The target is cytosolic iron-sulfur assembly component 2B.

Target sequence: MVGPGPGGGAALENANPLIYRRSGERPVTAREEDDELPDSIDDREIFDLIRSINDPEHPLTLEELNVVEQVRVKVNDAESTVAVEFTPTIPHCSMATLIGLSIKVKLIRSLPERFKLDVHITPGTHVSEHAVNKQLADKERVAAALENSHLLEVVNQCLSARS

Starting minibinder sequence: QRFSENMTLSEFMEAVIAYMLNGGDDLLEEVYELLKKFAERNKDSYMYRYIKTFMEYFEERIRRKNQ

Predicted complex (target, then binder):
């Protein structure tokens, strides 16, 4: 368990893992196999994280409604970026912001903090595309809103595994 | 952002979410009264529990504003 924290994991991947200033002595006895932590993340893993999110308007998942598709997930592990396009079920679907928030929260909770997340509506598929995308891109406003326990409760319902 | 009781439930809920995300505080009572109307008209909707959760949010915000 020797882990320093309960997985907050902010800067756990230490930029200088080999600190020898204890005097040039090497603790080379690291026989302990570190966690099996996958260092590389691909589009399939991202899709698997978001496919089971529940739609806020229907008792169906985002995958079942084709709101998210693996082909619309782009991952650049070298740049630590993830981009997800999601497609509301109809051009006037009115819960697009909540869908986007749910995807964003799921990925924030599931991915290392180094990842930059871009969640936006598939171009040309929603009448409020630009307004919704602007709200989802405003990291400070999104973070402040998710400190709102009532809004977070709604998001958590979309993320809840109902199996 | 304008709110109207003639909106569909989905249109209204998206407007409420946008308002909450923007930190709005100038229409708290108006939105709360509309939430009550939409809750009454939509008790059988899958989205009904979201309406109730948002009503609690606006109740709390209005109480703090009036302190």

All structures and outcomes here come from computed predictions, and no affinity has been measured.

Does the variant with E14→H and E60→N weaken or strengthen the predicted association? In the binder's first helix, E14 rests against target S94 and M95 and hydrogen-bonds to the side chain and backbone of T97, while binder E60, in the third helix, only grazes target H150. The association is predicted to weaken greatly, so the starting design remains the parent sequence. H14 bonds to the backbone of target S94 but loses T97, and N60 stays peripheral. The lost bonds are the likeliest cause, though the substitutions are not tested apart.

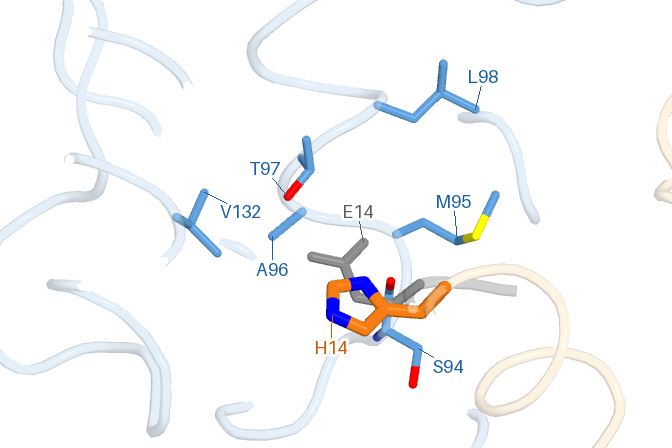
E14→H near target S94, M95 and T97, with the old side chain in gray, the new one in orange and target residues in blue. Dashes in these pictures mark polar contacts in a single prediction; the discussion ignores those that don't recur across predictions.

Do S10→P and L21→M favour or disfavour binding in the model? Both lie in the first helix, where S10 hydrogen-bonds to target E57 and S94, and L21 lies against target L101, Q135 and A145, its backbone bonding to R141. They favour predicted binding, and this variant becomes the parent sequence. P10 gives up the hydrogen bonds and leans on target E57, while M21 meets target R141, V142 and A145. Proline may steady the start of the helix, and flexible methionine may fit better than branched leucine, but neither can be credited alone.

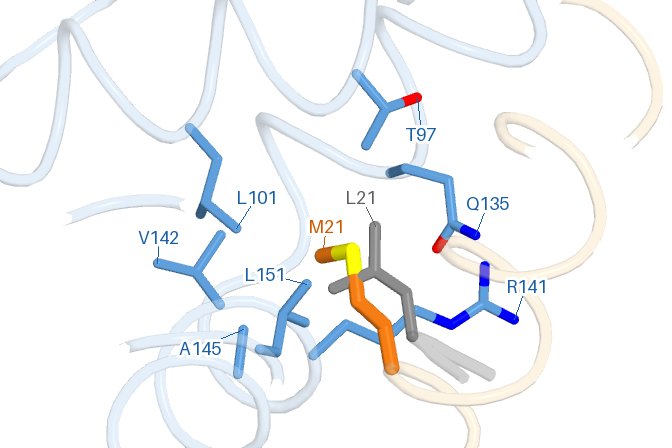
L21→M among target L101, Q135, R141, V142 and A145.

Would a variant with E14→D, Y50→F and T53→I be expected to bind better or worse than the parent sequence? E14 holds target M95 and T97. In the binder's third helix, Y50 touches target P56, V154 and Q157, and T53 touches target H150, E153 and V154. It is predicted to bind better, and all three substitutions are carried forward. Each new residue keeps the same partners, so contacts alone do not explain the gain. Plausibly the shorter acid holds its bonds with less freedom to move, or shedding hydroxyl groups suits the greasy surface around target V154.

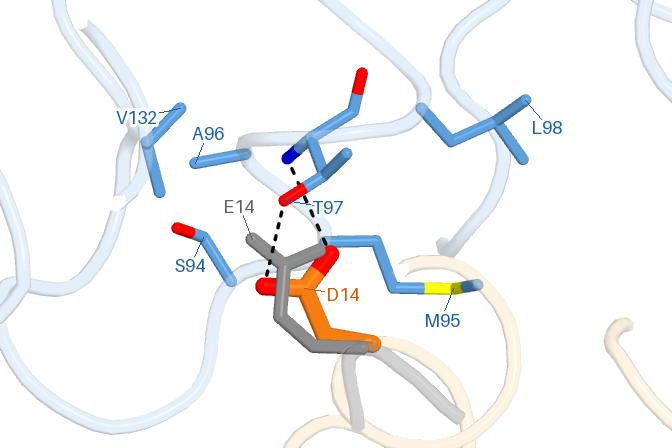
E14→D beside target M95, A96, T97 and L98.

Do I17→H, Y46→I and E60→V compromise predicted recognition of the target? Binder I17, in the first helix, nestles against target T97, L98 and L151; binder Y46, in a loop, covers target P56 through P59; and binder E60 skims target H150. Yes, predicted recognition suffers badly, and the parent sequence stays. The model cannot place this variant reliably, so its contacts are unknown. A polar histidine among the target's leucines is a reasonable suspect, but the other substitutions may contribute.

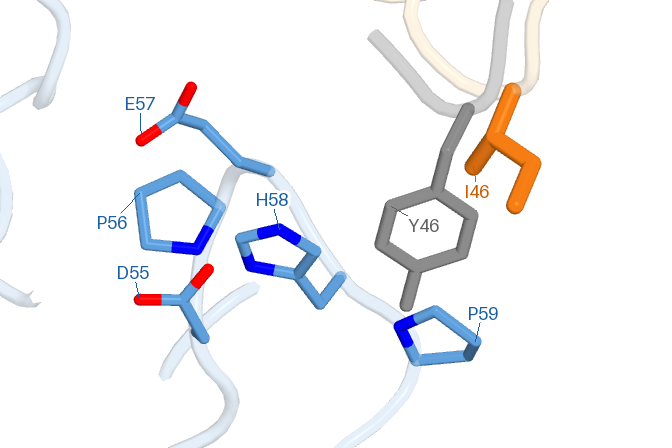
Y46→I beside target P56 through P59, with the variant laid onto the earlier design's pose.

Is E56→K likely to hurt the interaction? Binder E56, in the third helix, sits close to another negative charge, target E153. No, the predicted interaction stays about the same, and the substitution is not kept. K56 removes the like-charge pairing but merely brushes target H150. Charges at an exposed edge are screened by water, which may be why this repulsion matters so little.

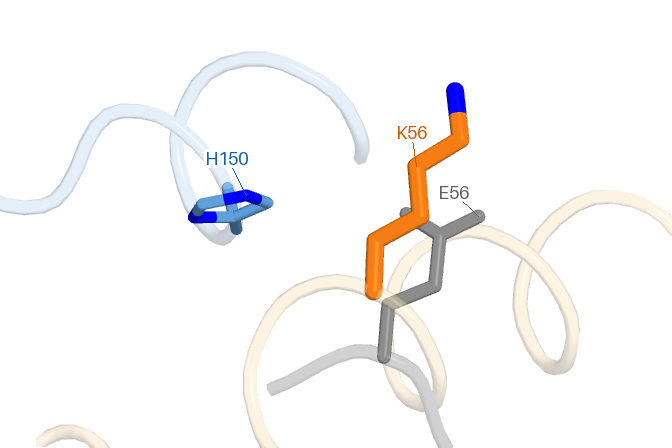
E56→K near target H150.

Where does F54→Y land relative to the parent sequence? Binder F54, also in the third helix, presses against target V154. It lands far below in predicted binding and is dropped. Y54 still touches target V154, so no lost contact accounts for the fall. The only addition is a hydroxyl, which probably finds neither room nor a hydrogen-bond partner in these nonpolar surroundings.

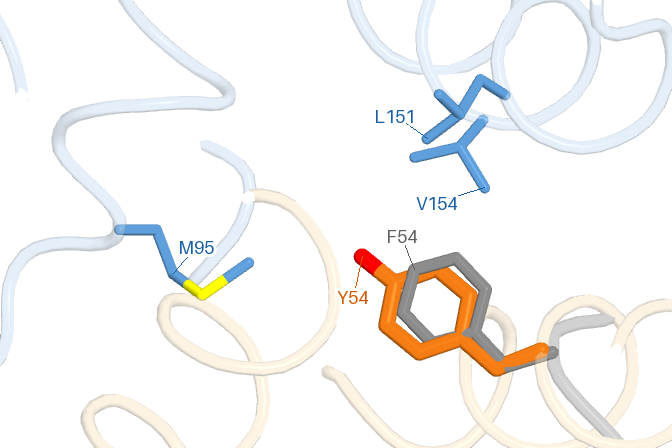
F54→Y near target M95, L151 and V154.

Do R49→M, Y57→F and E60→S weaken or strengthen the modelled association? Along the binder's third helix, R49 lightly touches target P56 and Q157, Y57 lies against target N148 and H150, and E60 grazes H150. They are predicted to weaken it, and none is kept. F57 retains its partners, M49 only skims target Q157, and S60 has no lasting contact. Such small shifts do not explain the result, although removing charged surface residues could affect the helix itself.

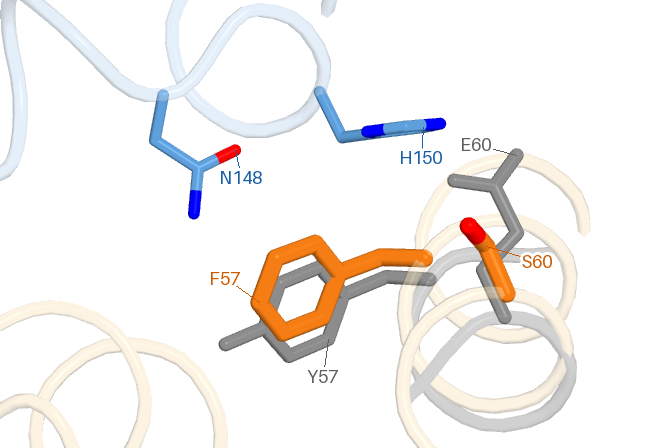
Y57→F and E60→S near target N148 and H150.

Does A18→V favour or disfavour predicted binding? Binder A18, in the first helix, makes only glancing contact with target Q135. It does neither in the model, so alanine stays. V18 reaches the same glutamine just as lightly, suggesting that a little extra bulk is tolerated here but finds nothing useful to cover.

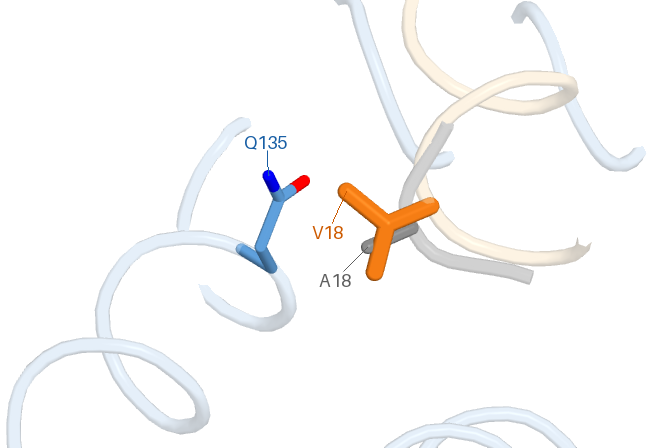
A18→V beside target Q135.

Would I17→V be expected to bind better or worse than the parent sequence? Binder I17 sits against target T97, L98 and L151. The variant is predicted to bind better and becomes the parent sequence. V17 keeps those partners, while binder M21 gains target Q135 and V142 at the expense of A145, and binder N22 settles against target R141. Trimming one methyl group may let the first helix seat more comfortably while keeping this spot hydrophobic.

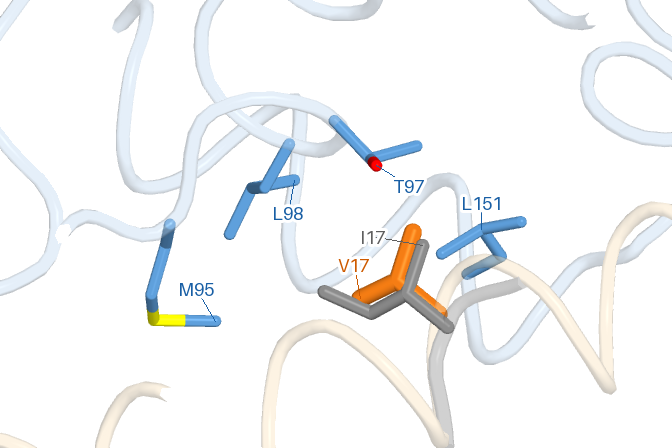
I17→V among target M95, T97, L98 and L151.

Do M20→Q, M21→W and M47→Y compromise recognition in the model? Binder M20 contacts target H150 and L151, binder M21 fits among target L101, Q135, R141 and V142, and binder M47, in the third helix, meets target E57 and M95. Yes, predicted recognition is severely compromised, and the methionines stay. Q20 trades its packing for a hydrogen bond to target N148, Y47 adds target P56, and W21 spreads across much more of the target. Meanwhile, binder D14 loses a bond to the backbone of target L98, and binder V17 loses target L151. The added bulk may be pushing the helix off its better contacts.

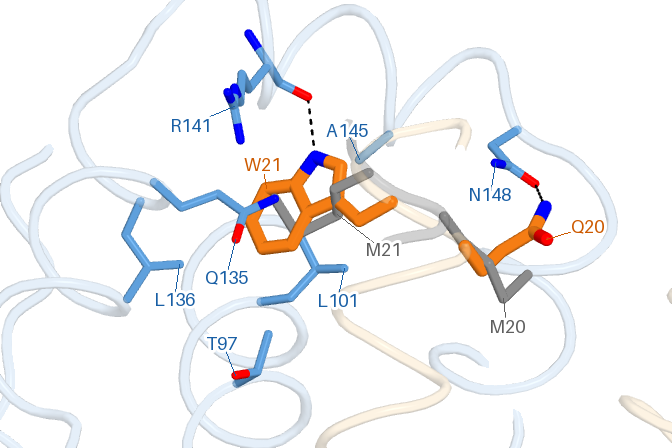
M21→W and M20→Q near target L101, Q135, R141, A145 and N148.

Are M13→W and Y46→W likely to hurt the interaction? Binder M13, in the first helix, rests on target M95, and binder Y46 spans target P56 through P59 and hydrogen-bonds to R162. Yes, they are predicted to hurt it considerably, and both are discarded. W13 still meets target M95, W46 keeps only target H58 and P59, and binder V17 again loses target L151. Crowding by either large ring could be responsible.

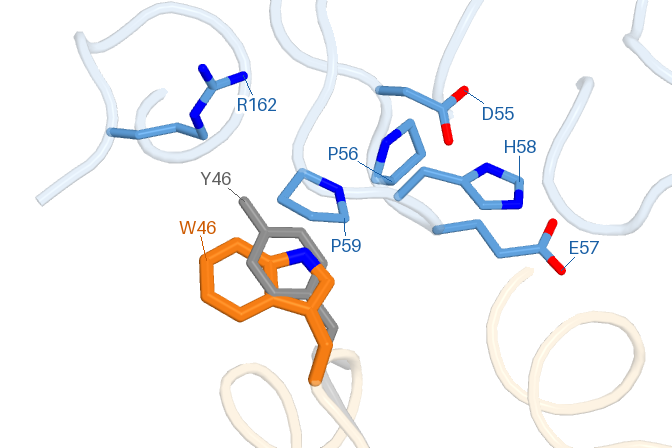
Y46→W near target P56 through P59 and R162.

Where does the variant with Y46→R and R49→K land? Binder Y46 covers the target's P56 loop and bonds to R162, while binder R49 now hydrogen-bonds to target Q157. Its predicted binding is on par with the parent sequence, which stays. K49 preserves the bond to Q157, R46 retains only target H58 and P59, and the first helix picks up contacts with target S94 and M95. Since R46 has the same partners as W46 did, that shrunken footprint probably does not explain the tryptophan variant's fall.

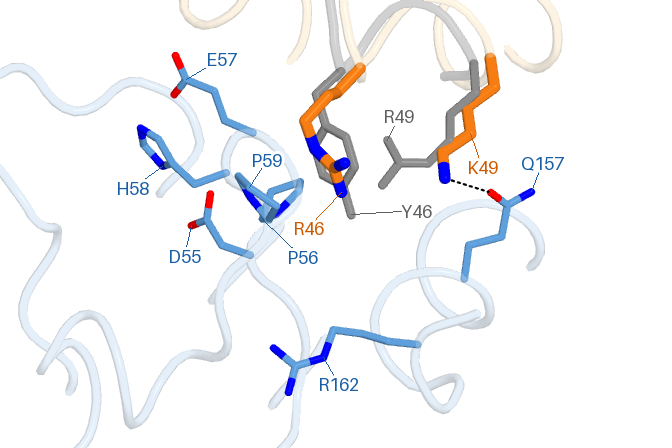
Y46→R and R49→K near target H58, P59, Q157 and R162.

Do N22→L and Y57→F weaken or strengthen the predicted association? Binder N22 hydrogen-bonds to target Q135 and R141, and binder Y57 lies against target N148 and H150. They do neither in the model and are not carried forward. L22 still leans on R141 without the bonds, F57 keeps its partners, and binder M21 loses target Q135. Those bonds and the tyrosine hydroxyl appear dispensable, which points to R49→M or E60→S as the trouble in the earlier variant containing F57.

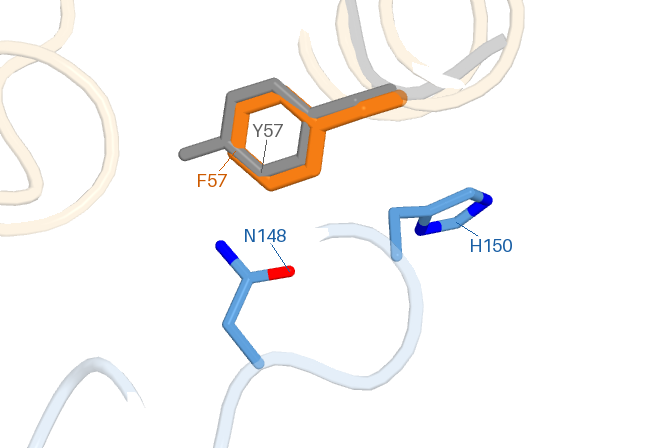
Y57→F beside target N148 and H150.

Do P10→Y and M21→Q favour or disfavour modelled binding? Binder P10 touches target E57 and C93, and binder M21 occupies the pocket by target L101 and V142. They strongly disfavour predicted binding, and the parent sequence stands. Y10 meets target E13 and E57, while Q21 bonds to the backbone of target R141 and touches A145 but leaves L101 and V142. Binder D14 also loses some of its hold on target M95, T97 and L98. A polar amide likely fills the pocket poorly, though the tyrosine may share the blame.

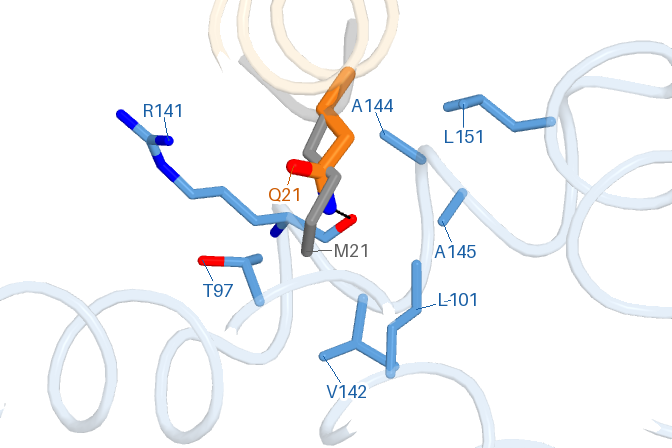
M21→Q near target L101, R141, V142 and A145.

Would D14→W with A18→L be expected to bind better or worse? Binder D14 hydrogen-bonds to the backbone of target A96, T97 and L98 and to the T97 side chain, while the backbone of binder A18 bonds to target Q135. The variant is predicted to bind worse and is set aside. W14 lies against target S94 and T97 without those bonds, L18 scarcely reaches Q135, and binder V17 loses target T97 and L98. Target A96 through L98 begin a helix, whose exposed backbone amides would suit a carboxylate far better than an aromatic ring.

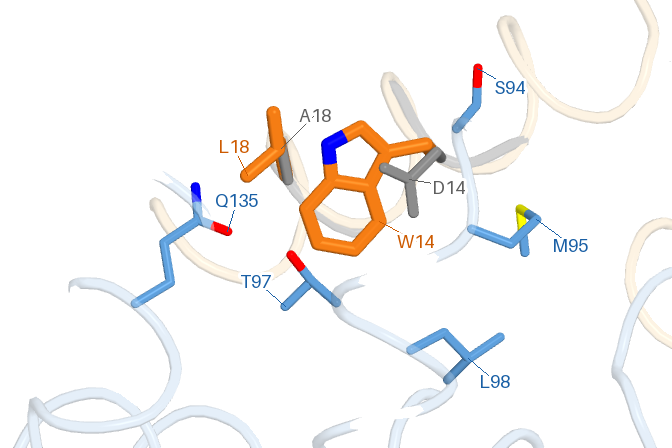
D14→W and A18→L near target S94, T97, L98 and Q135, with the old binder laid onto the new pose.

Does Y46→A compromise predicted recognition? Binder Y46 lies across target P56 through P59 and bonds to R162. No, predicted recognition is about the same, and the parent sequence keeps its tyrosine. A46 has only a faint contact with target E57, so the ring's broad footprint seems to contribute little. That shifts suspicion toward M13→W in the double tryptophan variant, although excess bulk at position 46 is not ruled out.

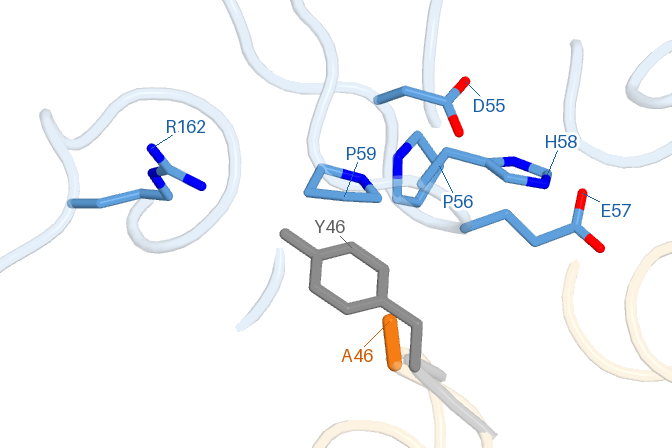
Y46→A near target P56 through P59 and R162.

Are D14→L and A18→L likely to hurt the interaction? Binder D14 caps the target helix starting at A96, and binder A18 sits by target Q135. Yes, the predicted damage is large, and neither is kept. L14 touches target S94 and bonds to it backbone to backbone, while L18 meets target T97 and Q135. Binder M20, M21 and N22 each lose contacts. Leucine resembles aspartate in shape but cannot accept its side-chain hydrogen bonds, which probably matters most, though L18 is never tested alone.

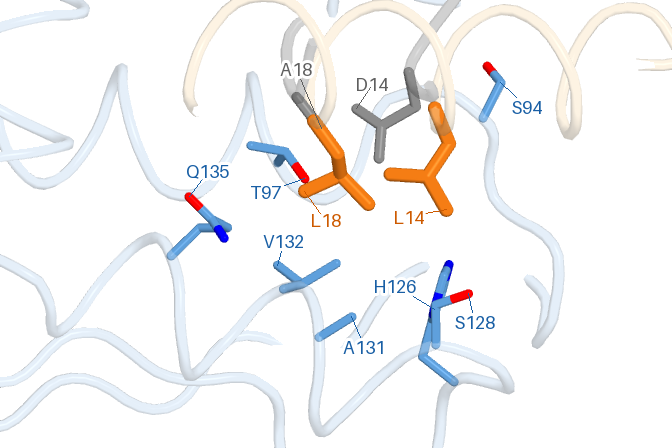
D14→L and A18→L near target S94, T97, V132 and Q135.

The best design overall carries S10→P, E14→D, I17→V, L21→M, Y50→F and T53→I. It is predicted to bind far better than the starting design, with a confidently modelled interface.

Final sequence: QRFSENMTLPEFMDAVVAYMMNGGDDLLEEVYELLKKFAERNKDSYMYRFIKIFMEYFEERIRRKNQ

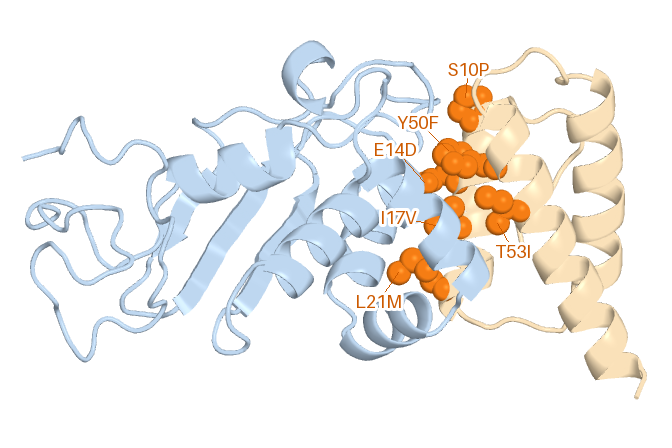
The final complex, with the target in pale blue, the binder in pale orange and side chains that differ from the start as orange spheres.

The predictions favour a binder with an acid at position 14, aspartate in the best design, facing the backbone of target A96 through L98. Every variant without that acid fares worse, though each carries another substitution. Nearby they favour modest hydrophobic side chains: valine at binder position 17 against target L98 and L151, and methionines at 13, 20 and 21, the last reaching target L101 and V142. Proline at binder position 10 belongs to an improving pair. On the third helix, binder F50, I53 and F54 present a nonpolar face to target V154.

Binder positions 46 and 56 appear tolerant, as do conservative changes at 18, 49 and 57 and leucine at 22. The predictions argue against a hydroxyl on the binder's ring at 54 and, less directly, against bulky or polar replacements at 13, 17, 20 and 21. A close fit with matching chemistry appears to count for more than extra contacts.